Biochemist: The target is the bacterial large ribosomal subunit protein bL21: MYAVIESGSKQYRVTEGDVIRVEKLPVEVGKKVELERVLMVADGDETKVGTPVLEGAQVSATVKEHGRGKKIIVYKHRKNYHKKQGHRQDYTSLQIDKISAG
The starting antibody Fv, with heavy (HC) and light (LC) chains each numbered sequentially, is: VH: QITLKESGPTLVKPTQTLTLTCTVSGFSLTSYHVNWIRQPPGKALEWLGVIVKKGDTAYNAAFMSRLTITKDNSKNQVVLTMNNMDPVDTATYYCARAKGKGGKFYFDYWGQGTLVTVSS VL: DIQMTQSPSSLSASVGDRVTITCKASQDIRDELAWYQQKPGKAPKLLIYDASTRHTGVPDRFSGSGYGTDFTFTISSLQPEDIATYFCQQYFLLPSTFGQGTKLEIK

Backbone model:
Amino acid sequence: MYAVIESGSKQYRVTEGDVIRVEKLPVEVGKKVELERVLMVADGDETKVGTPVLEGAQVSATVKEHGRGKKIIVYKHRKNYHKKQGHRQDYTSLQIDKISAG
Amino acid sequence: QITLKESGPTLVKPTQTLTLTCTVSGFSLTSYHVNWIRQPPGKALEWLGVIVKKGDTAYNAAFMSRLTITKDNSKNQVVLTMNNMDPVDTATYYCARAKGKGGKFYFDYWGQGTLVTVSS
Amino acid sequence: DIQMTQSPSSLSASVGDRVTITCKASQDIRDELAWYQQKPGKAPKLLIYDASTRHTGVPDRFSGSGYGTDFTFTISSLQPEDIATYFCQQYFLLPSTFGQGTKLEIK
């Protein structure tokens, strides 16, 4: 069984036990979260999809850590303008505990 | 023999609603998923959406505000409705059957396609 | 969306030649890639799914390989009936996306 979820602006294809990095969530390490946007759940021959969200599905996860990704250098590219700006993307690591199609 | 056939208008004016019907034979709509795909002239194919065997729908986000897919299992028909057509929506429209298990939408049978021209 | 970059855009080869076509995905799609053949005025035909599995009834001269982002489709010995456009499709995430196609001609 797997699900496709959306967190932030990205999609993730997950199974139970997976660890994924999403954009930082305001939840303490060790706490459970319910992922709000489940787009699809597939289980053998059964496929459930949402339009865009599958309202009956549940994906629960445990927050494993918060961290900072590698530095991302952003250039503003304009005529006669060269500004280099460092930026780090904060993330939350989630362990997928359970997937339910509803 | 498994077949899919698209039918509907071939000329649509801007702002009008397109309705295409995919009539299937040789399989049950309760056992397979049906997808809509289009190909603008000289461009790559674009996936529009799917109606799965149990009736759920998913749409390409680029089209979802204008797109509805419905079906009638007893009539072997899948219907695409696309509102507010624009000349950039000129394309050949296909319906296709999904072969794979577990949400894998690859297409073992396709209709022959119908060219829809959107023009004043 | 996952972009599929297919090359070459066109190809001319002789009967009996080995033909190779590639697709590159903009992100990891594992093995969830299909290859299709489309002859002029005809419906597309599934050849390969899951990167390397031939669909039922597809001749052995057609094969596929790859995993992750780089995929290859091969015709081991080109036949006259293989004149067509060939394209790849990823079905790992929604929306599914397609390569632009490779038009294959016989010299």
């Amino acid at each position: 069984m797997y699900a496709v979820i959306e967190s932030g602006s990205k999609q993730y294809r997950v199974t139970e036990g997976d660890v994924i990095r999403v954009e930082k969530l305001p939840v303490e390490v060790g706490k459970k979260v319910e992922l709000e946007r489940v787009l699809m759940v597939a289980d053998g021959d059964e496929t459930k999809v949402g339009t865009p969200v599958l309202e009956g599905a549940q994906v629960s996860a445990t927050v494993k850590e918060h961290g900072r990704g590698k530095k991302i250098i952003v250039y503003k590219h304009r005529k006669n303008y060269h500004k280099k700006q460092g930026h780090r993307q904060d993330y939350t690591s989630l362990q997928i505990d359970k997937i339910s199609a509803g | 023999q498994i077949t899919l056939k698209e039918s509907g208008p071939t000329l649509v004016k801007p702002t009008q609603t397109l309705t295409l019907t995919c009539t299937v034979s040789g399989f049950s709509l309760t056992s397979y998923h049906v997808n809509w795909i289009r190909q603008p002239p000289g461009k790559a194919l674009e996936w529009l959406g799917v109606i799965v065997k149990k009736g759920d729908t998913a749409y390409n986000a680029a089209f979802m505000s204008r797109l509805t897919i419905t079906k009638d299992n007893s009539k072997n028909q899948v219907v695409l409705t696309m509102n507010n057509m624009d000349p950039v929506d000129t394309a050949t429209y296909y319906c296709a059957r999904a072969k794979g298990k577990g949400g894998k939408f690859y297409f073992d049978y396709w209709g022959q396609g119908t060219l829809v021209t959107v023009s004043s | 969306d996952i972009q599929m970059t297919q090359s070459p855009s066109s190809l001319s080869a002789s009967v009996g030649d080995r033909v190779t076509i590639t697709c590159k995905a903009s992100q990891d799609i594992r093995d969830e890639l299909a290859w299709y053949q489309q002859k002029p005025g005809k419906a597309p035909k599934l050849l390969i799914y899951d990167a390397s599995t031939r669909h039922t009834g597809v001749p052995d001269r057609f094969s596929g390989s790859g995993y992750g982002t780089d995929f290859t489709f091969t015709i081991s010995s080109l036949q006259p009936e293989d004149i067509a456009t060939y394209f790849c499709q990823q079905y790992f995430l929604l929306p599914s996306t397609f390569g632009q196609g490779t038009k294959l001609e016989i010299k």

Structural biologist: Every structure and effect on binding here is a prediction model's judgment, not a measurement.

Biochemist: What does HC T57H do in CDR-H2?

Structural biologist: HC Thr57 has no assignable contacts, because the starting antibody cannot be placed reliably. The mutation is predicted to be harmful. The placement stays uncertain, so contacts cannot explain why.

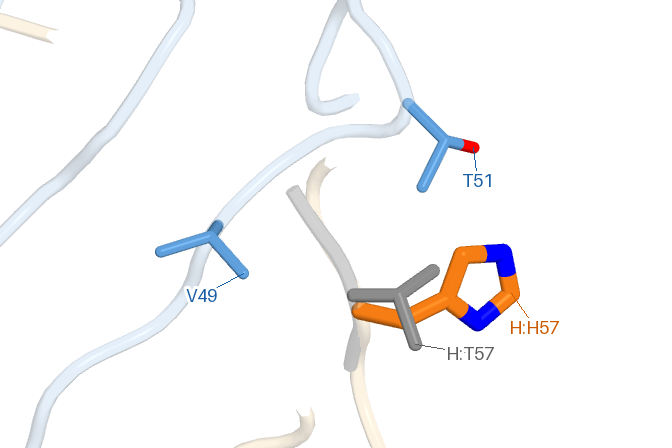
HC T57H is shown with target Val49 and Thr51, the old side chain gray, the new one orange and target residues blue. Only one of the repeated predictions is pictured each time, with dashes for its possible hydrogen bonds; the text follows the consensus of the predictions, so the two can differ.

Biochemist: What about HC T57K/A58Q?

Structural biologist: Neither original residue has a defined partner. The modelled interaction gets much stronger, making this the best design so far. The HC Lys57 backbone hydrogen-bonds to target Thr51, while HC Gln58 rests against target Val49 and bonds to the backbone of Leu39 and Gly50. Glutamine's amide can donate and accept hydrogen bonds, which may anchor the loop, but neither mutation is tested alone.

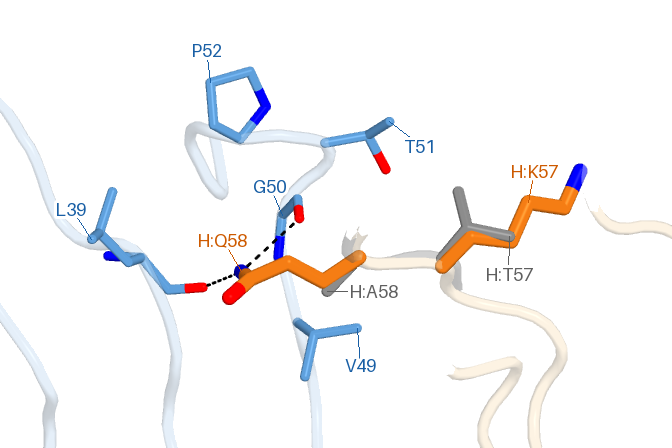
HC T57K/A58Q is shown with target Leu39, Val49, Gly50 and Thr51.

Biochemist: Building on that, LC E32W/Y91W/F92E?

Structural biologist: All three meet target Arg13: LC Glu32 forms a salt bridge, LC Tyr91 grazes it, and LC Phe92 adds packing and a backbone hydrogen bond. The predicted effect is strongly negative. No reliable pose remains, plausibly because the arginine loses its charge partner and aromatic cover.

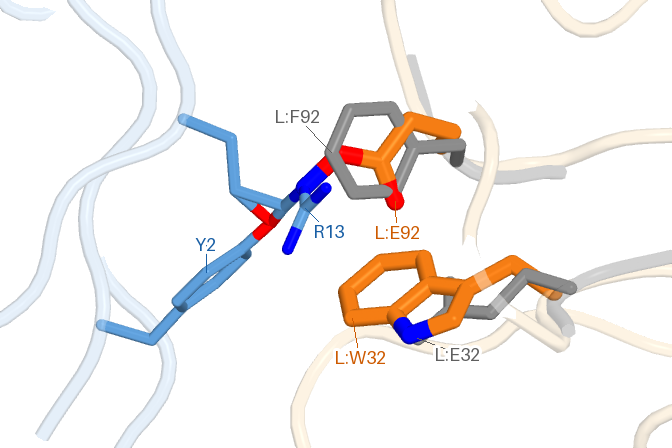
LC E32W/F92E is shown with target Tyr2 and Arg13.

Biochemist: And LC E32Y/F92Q/L93N?

Structural biologist: This replaces two partners of target Arg13, plus LC Leu93, which lies against target Val4 and Gln11. The mutant is far less likely to bind, by the model. Its position becomes uncertain, perhaps from losing charge pairing and hydrophobic contact together.

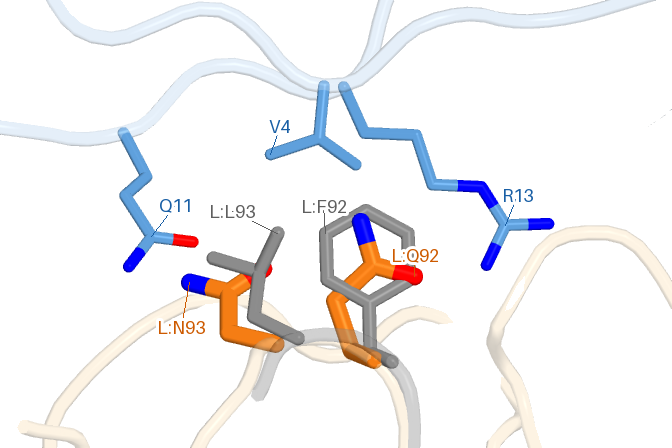
LC F92Q/L93N is overlaid on the earlier pose with target Val4, Gln11 and Arg13.

Biochemist: How does HC V52L fare?

Structural biologist: HC Val52 sits against target Val49. Leucine is predicted to impair binding severely. It reaches target Thr47 too, but HC Lys53 loses its bond to target Asp45, and HC Asp56 and Phe105 lose packing against target Val49 and Met40, respectively. The extra bulk probably displaces its neighbours.

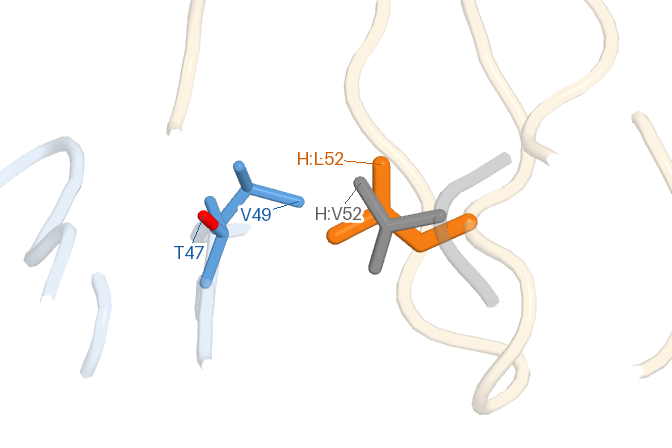
HC V52L is shown with target Thr47 and Val49.

Biochemist: What happens with HC K57I/Q58A/K101G?

Structural biologist: The first two hold target Leu39 and Val49 through Thr51, while HC Lys101 in CDR-H3 leans on target Asp45. The modelled interaction gets weaker. HC Ile57 keeps the backbone bond, but HC Ala58 retains only packing, and HC Gly101 merely brushes target Gly44 and Asp45. These losses apparently outweigh a new contact between HC Phe105 and target Thr47.

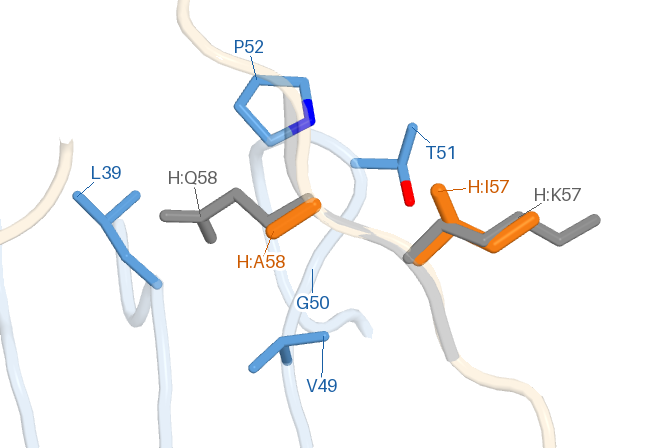
HC K57I/Q58A is shown with target Leu39, Val49, Gly50 and Thr51.

Biochemist: And HC D56E/G102T?

Structural biologist: HC Asp56 touches target Val49 and bonds to its backbone; the HC Gly102 backbone bonds to target Tyr2 and Gly44. The pair is predicted to be very harmful. The bonds to Val49 and Gly44 disappear, and CDR-L3 loses contacts with target Arg13 and Val4. New contacts, including a salt bridge from HC Lys53 to target Glu46, suggest a shifted fit.

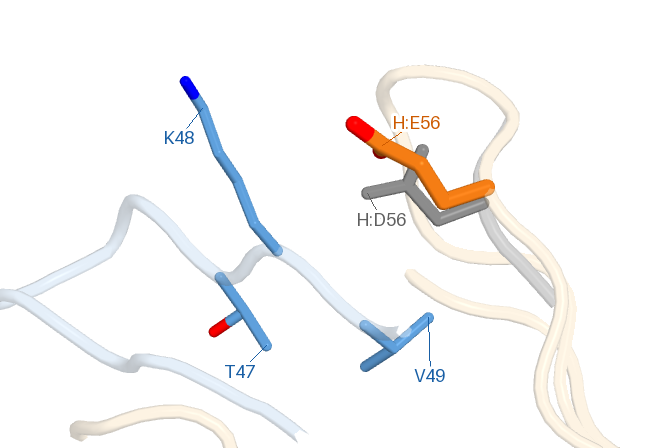
HC D56E is shown with target Thr47, Lys48 and Val49.

Biochemist: What about HC G102R with LC L93F?

Structural biologist: The glycine bonds to target Tyr2 and Gly44, and the leucine covers target Val4 and Gln11. The predicted effect is negative. HC Arg102 keeps both bonds, but LC Phe93 loses target Val4, and heavy-chain contacts with target Gly50 and Met40 go too. Either larger side chain could be responsible.

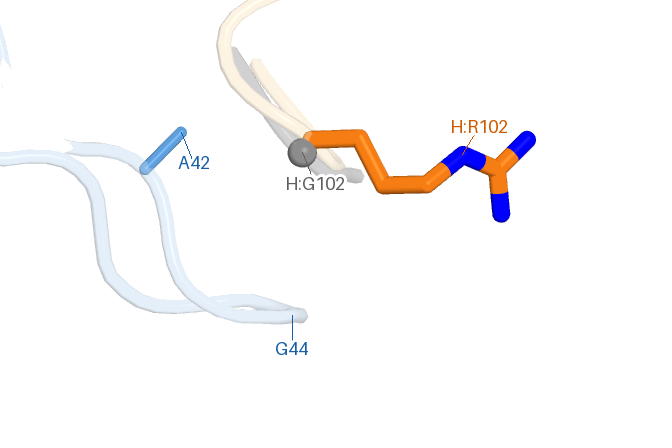
HC G102R is shown with target Ala42 and Gly44.

Biochemist: HC K57E with LC F92I?

Structural biologist: The lysine's backbone bonds to target Thr51, and the phenylalanine lies against target Arg13. Binding is predicted to suffer greatly, and no dependable pose emerges. Charge reversal or loss of the ring might explain it.

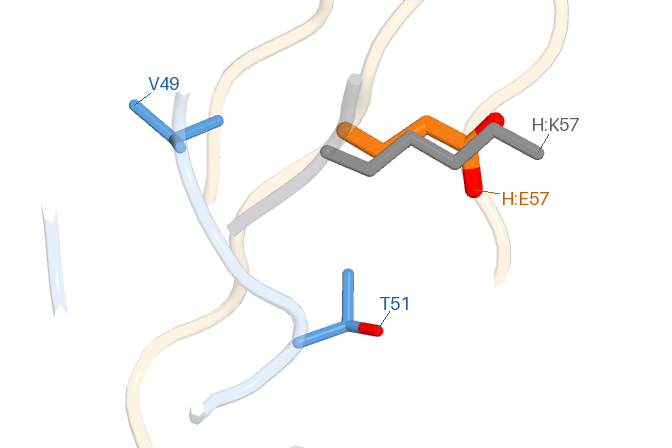
HC K57E is shown with target Val49 and Thr51.

Biochemist: And HC K57L with LC E32Y?

Structural biologist: The originals engage target Thr51 and Arg13, respectively. By the model, this mutant is much less likely to bind and has no settled position. Since isoleucine at HC 57 preserves the backbone bond, the missing salt bridge is the likelier cause.

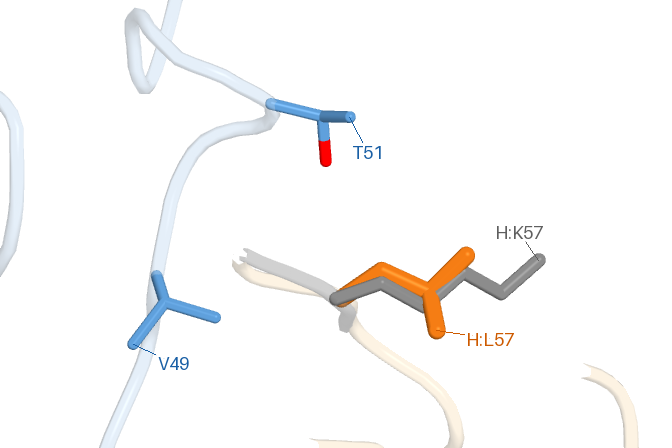
HC K57L is overlaid on the earlier pose with target Val49 and Thr51.

Biochemist: How about HC Q58S with LC F92E?

Structural biologist: The glutamine bridges target Leu39 and Gly50, and the phenylalanine covers target Arg13. The modelled interaction weakens sharply, leaving the pose unresolved. Serine may be too short to bridge, and glutamate's charge may be no substitute for a ring.

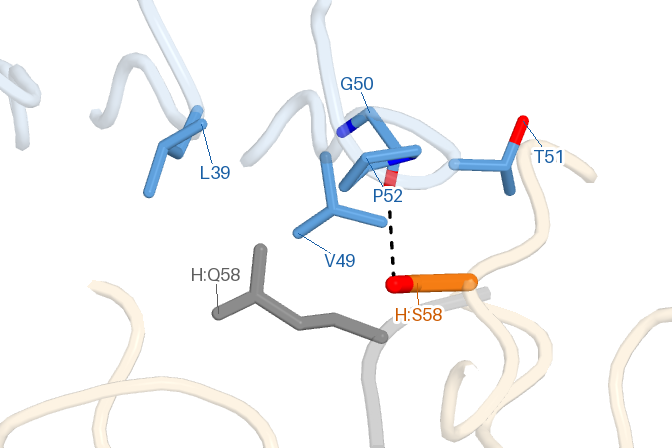
HC Q58S is shown with target Leu39, Val49 and Gly50.

Biochemist: What does HC V52W do?

Structural biologist: It replaces the valine touching target Val49, and is predicted to be very harmful. The antibody can no longer be placed with confidence. As with leucine, there seems to be too little room.

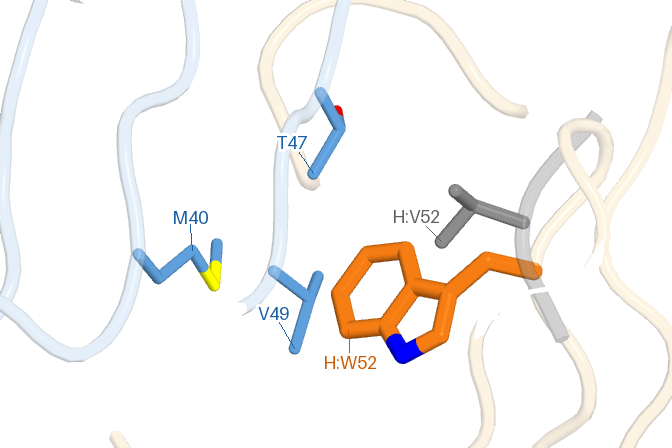
HC V52W is shown with target Met40, Thr47 and Val49.

Biochemist: And HC D56Q?

Structural biologist: The aspartate contacts target Val49 and bonds to its backbone. Glutamine is predicted to improve binding and joins the best design so far. It keeps both contacts and adds packing against target Lys48. A longer, neutral amide may suit this strand, whereas the mutant containing glutamate loses the bond.

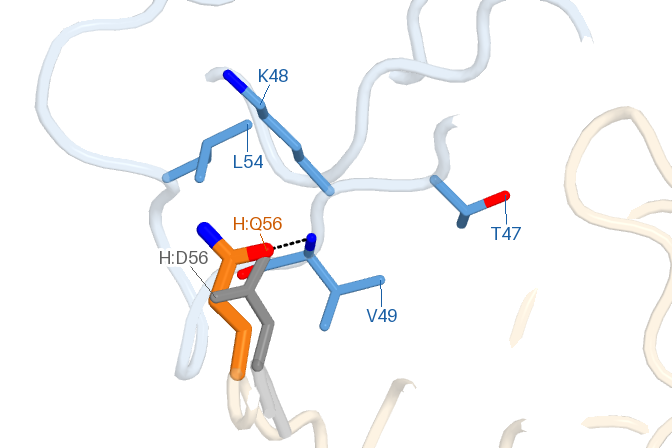
HC D56Q is shown with target Thr47, Lys48, Val49 and Leu54.

Biochemist: From there, HC F105Q with LC E32Q?

Structural biologist: HC Phe105 rests on target Met40, and LC Glu32 pairs with target Arg13. The predicted effect is strongly negative, with no trustworthy pose. Glutamine presumably replaces neither the hydrophobic ring nor the charge, though their contributions cannot be separated.

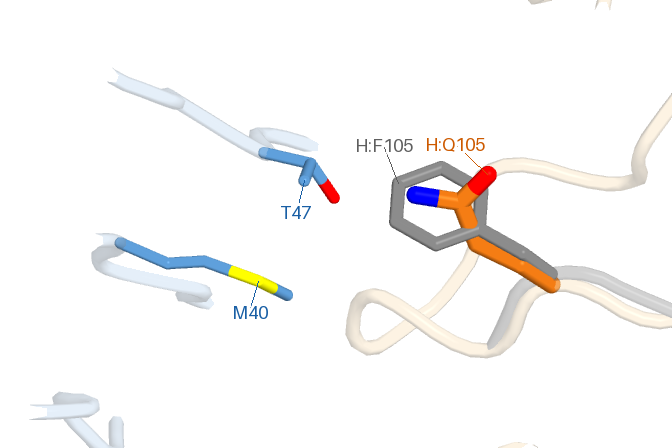
HC F105Q is overlaid on the earlier pose with target Met40 and Thr47.

Biochemist: What about HC K99P with LC H55Y/F92W?

Structural biologist: Only LC Phe92 steadily touches the target, at Arg13. The modelled interaction gets stronger, so all three mutations are carried forward. LC Trp92 keeps the packing and backbone bond, the other two still lack steady contacts, and the bond to target Tyr2 passes from HC Gly102 to HC Gly103. The broader ring may cover the arginine better, or proline may reshape CDR-H3.

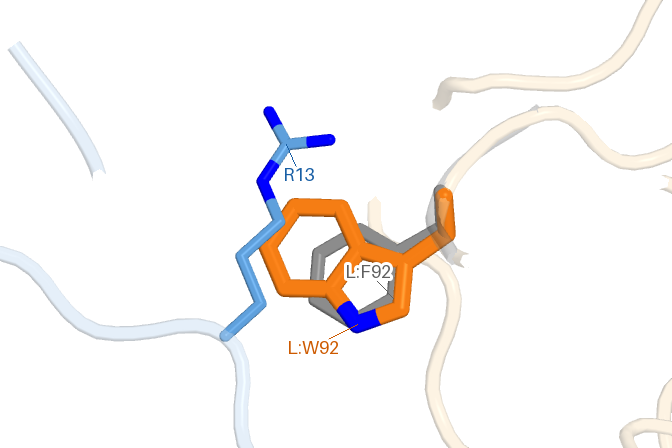
LC F92W is shown with target Arg13, the old binder overlaid on the new pose.

Biochemist: And HC Q58A with LC E32D/W92F?

Structural biologist: The glutamine bonds to target Leu39 and Gly50, and both LC residues hold target Arg13. This is predicted to impair binding. The arginine contacts survive, but HC Ala58 keeps only its packing against target Val49, and LC Arg30 approaches target Arg13. Lost hydrogen bonds and charge repulsion may both contribute.

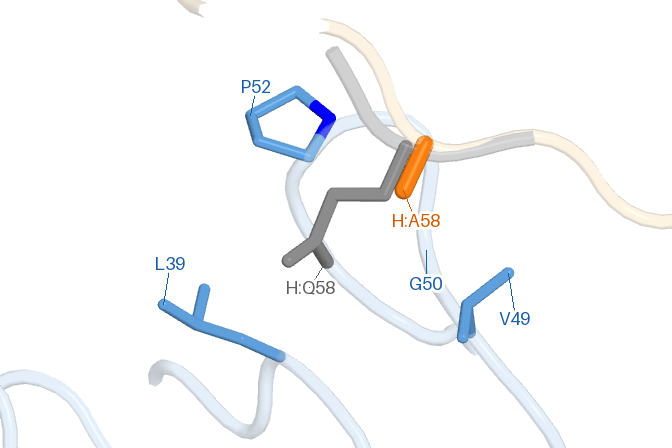
HC Q58A is shown with target Leu39, Val49 and Gly50.

Biochemist: How does LC Y91R/L94Q fare?

Structural biologist: LC Tyr91 skims target Arg13, and the LC Leu94 backbone bonds to target Gln11. The mutant is far less likely to bind, by the model. LC Gln94 keeps its bond, but LC Arg91 puts positive charge beside target Arg13, and LC Trp92 loses its hydrogen bond there. Repulsion is a likely cause.

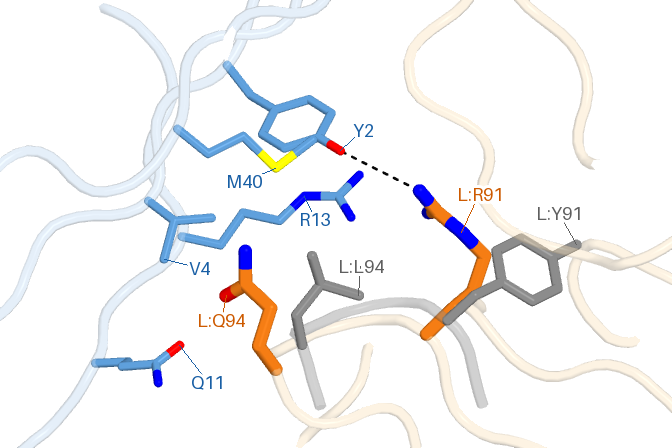
LC Y91R/L94Q is shown with target Gln11 and Arg13.

Biochemist: Which design is best overall?

Structural biologist: The one with HC D56Q/T57K/A58Q/K99P and LC H55Y/F92W, which has a confidently modelled interface and is predicted to bind far better than the start: VH: QITLKESGPTLVKPTQTLTLTCTVSGFSLTSYHVNWIRQPPGKALEWLGVIVKKGQKQYNAAFMSRLTITKDNSKNQVVLTMNNMDPVDTATYYCARAPGKGGKFYFDYWGQGTLVTVSS VL: DIQMTQSPSSLSASVGDRVTITCKASQDIRDELAWYQQKPGKAPKLLIYDASTRYTGVPDRFSGSGYGTDFTFTISSLQPEDIATYFCQQYWLLPSTFGQGTKLEIK

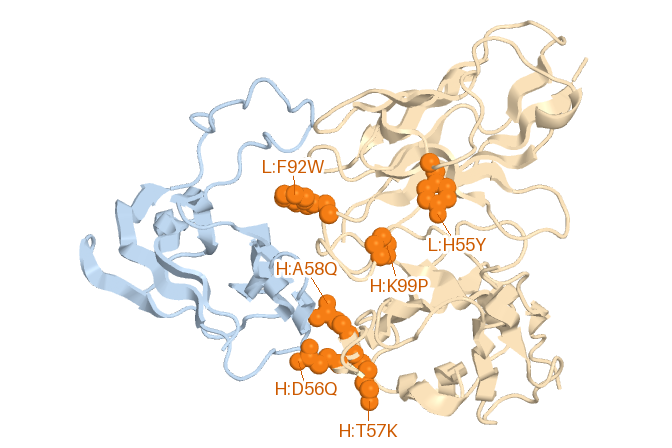
The final complex is shown with the target pale blue, the binder pale orange and mutated side chains as orange spheres.

Biochemist: What does this target want from a binder?

Structural biologist: The predictions favor two main anchors. At target Arg13, they favor an acid at LC 32 and an aromatic ring at LC 92, with LC Leu93 covering nearby target Val4 and Gln11. Around target Val49, they favor a compact valine at HC 52 and glutamines at HC 56 and 58 that hydrogen-bond to the target's backbone, while HC 57 bonds through its own backbone. CDR-H3 supports these, with HC Phe105 on target Met40, HC Lys101 pairing with target Asp45, and HC Gly102 and Gly103 bonding to target Gly44 and Tyr2.

They disfavor extra bulk at HC 52, short side chains at HC 58, losing the LC 32 acid or LC 92 ring, and positive charge near target Arg13. Of these preferences, only those at HC 52 and 56 rest on single mutations; the rest are inferred from combined mutants and modelled contacts.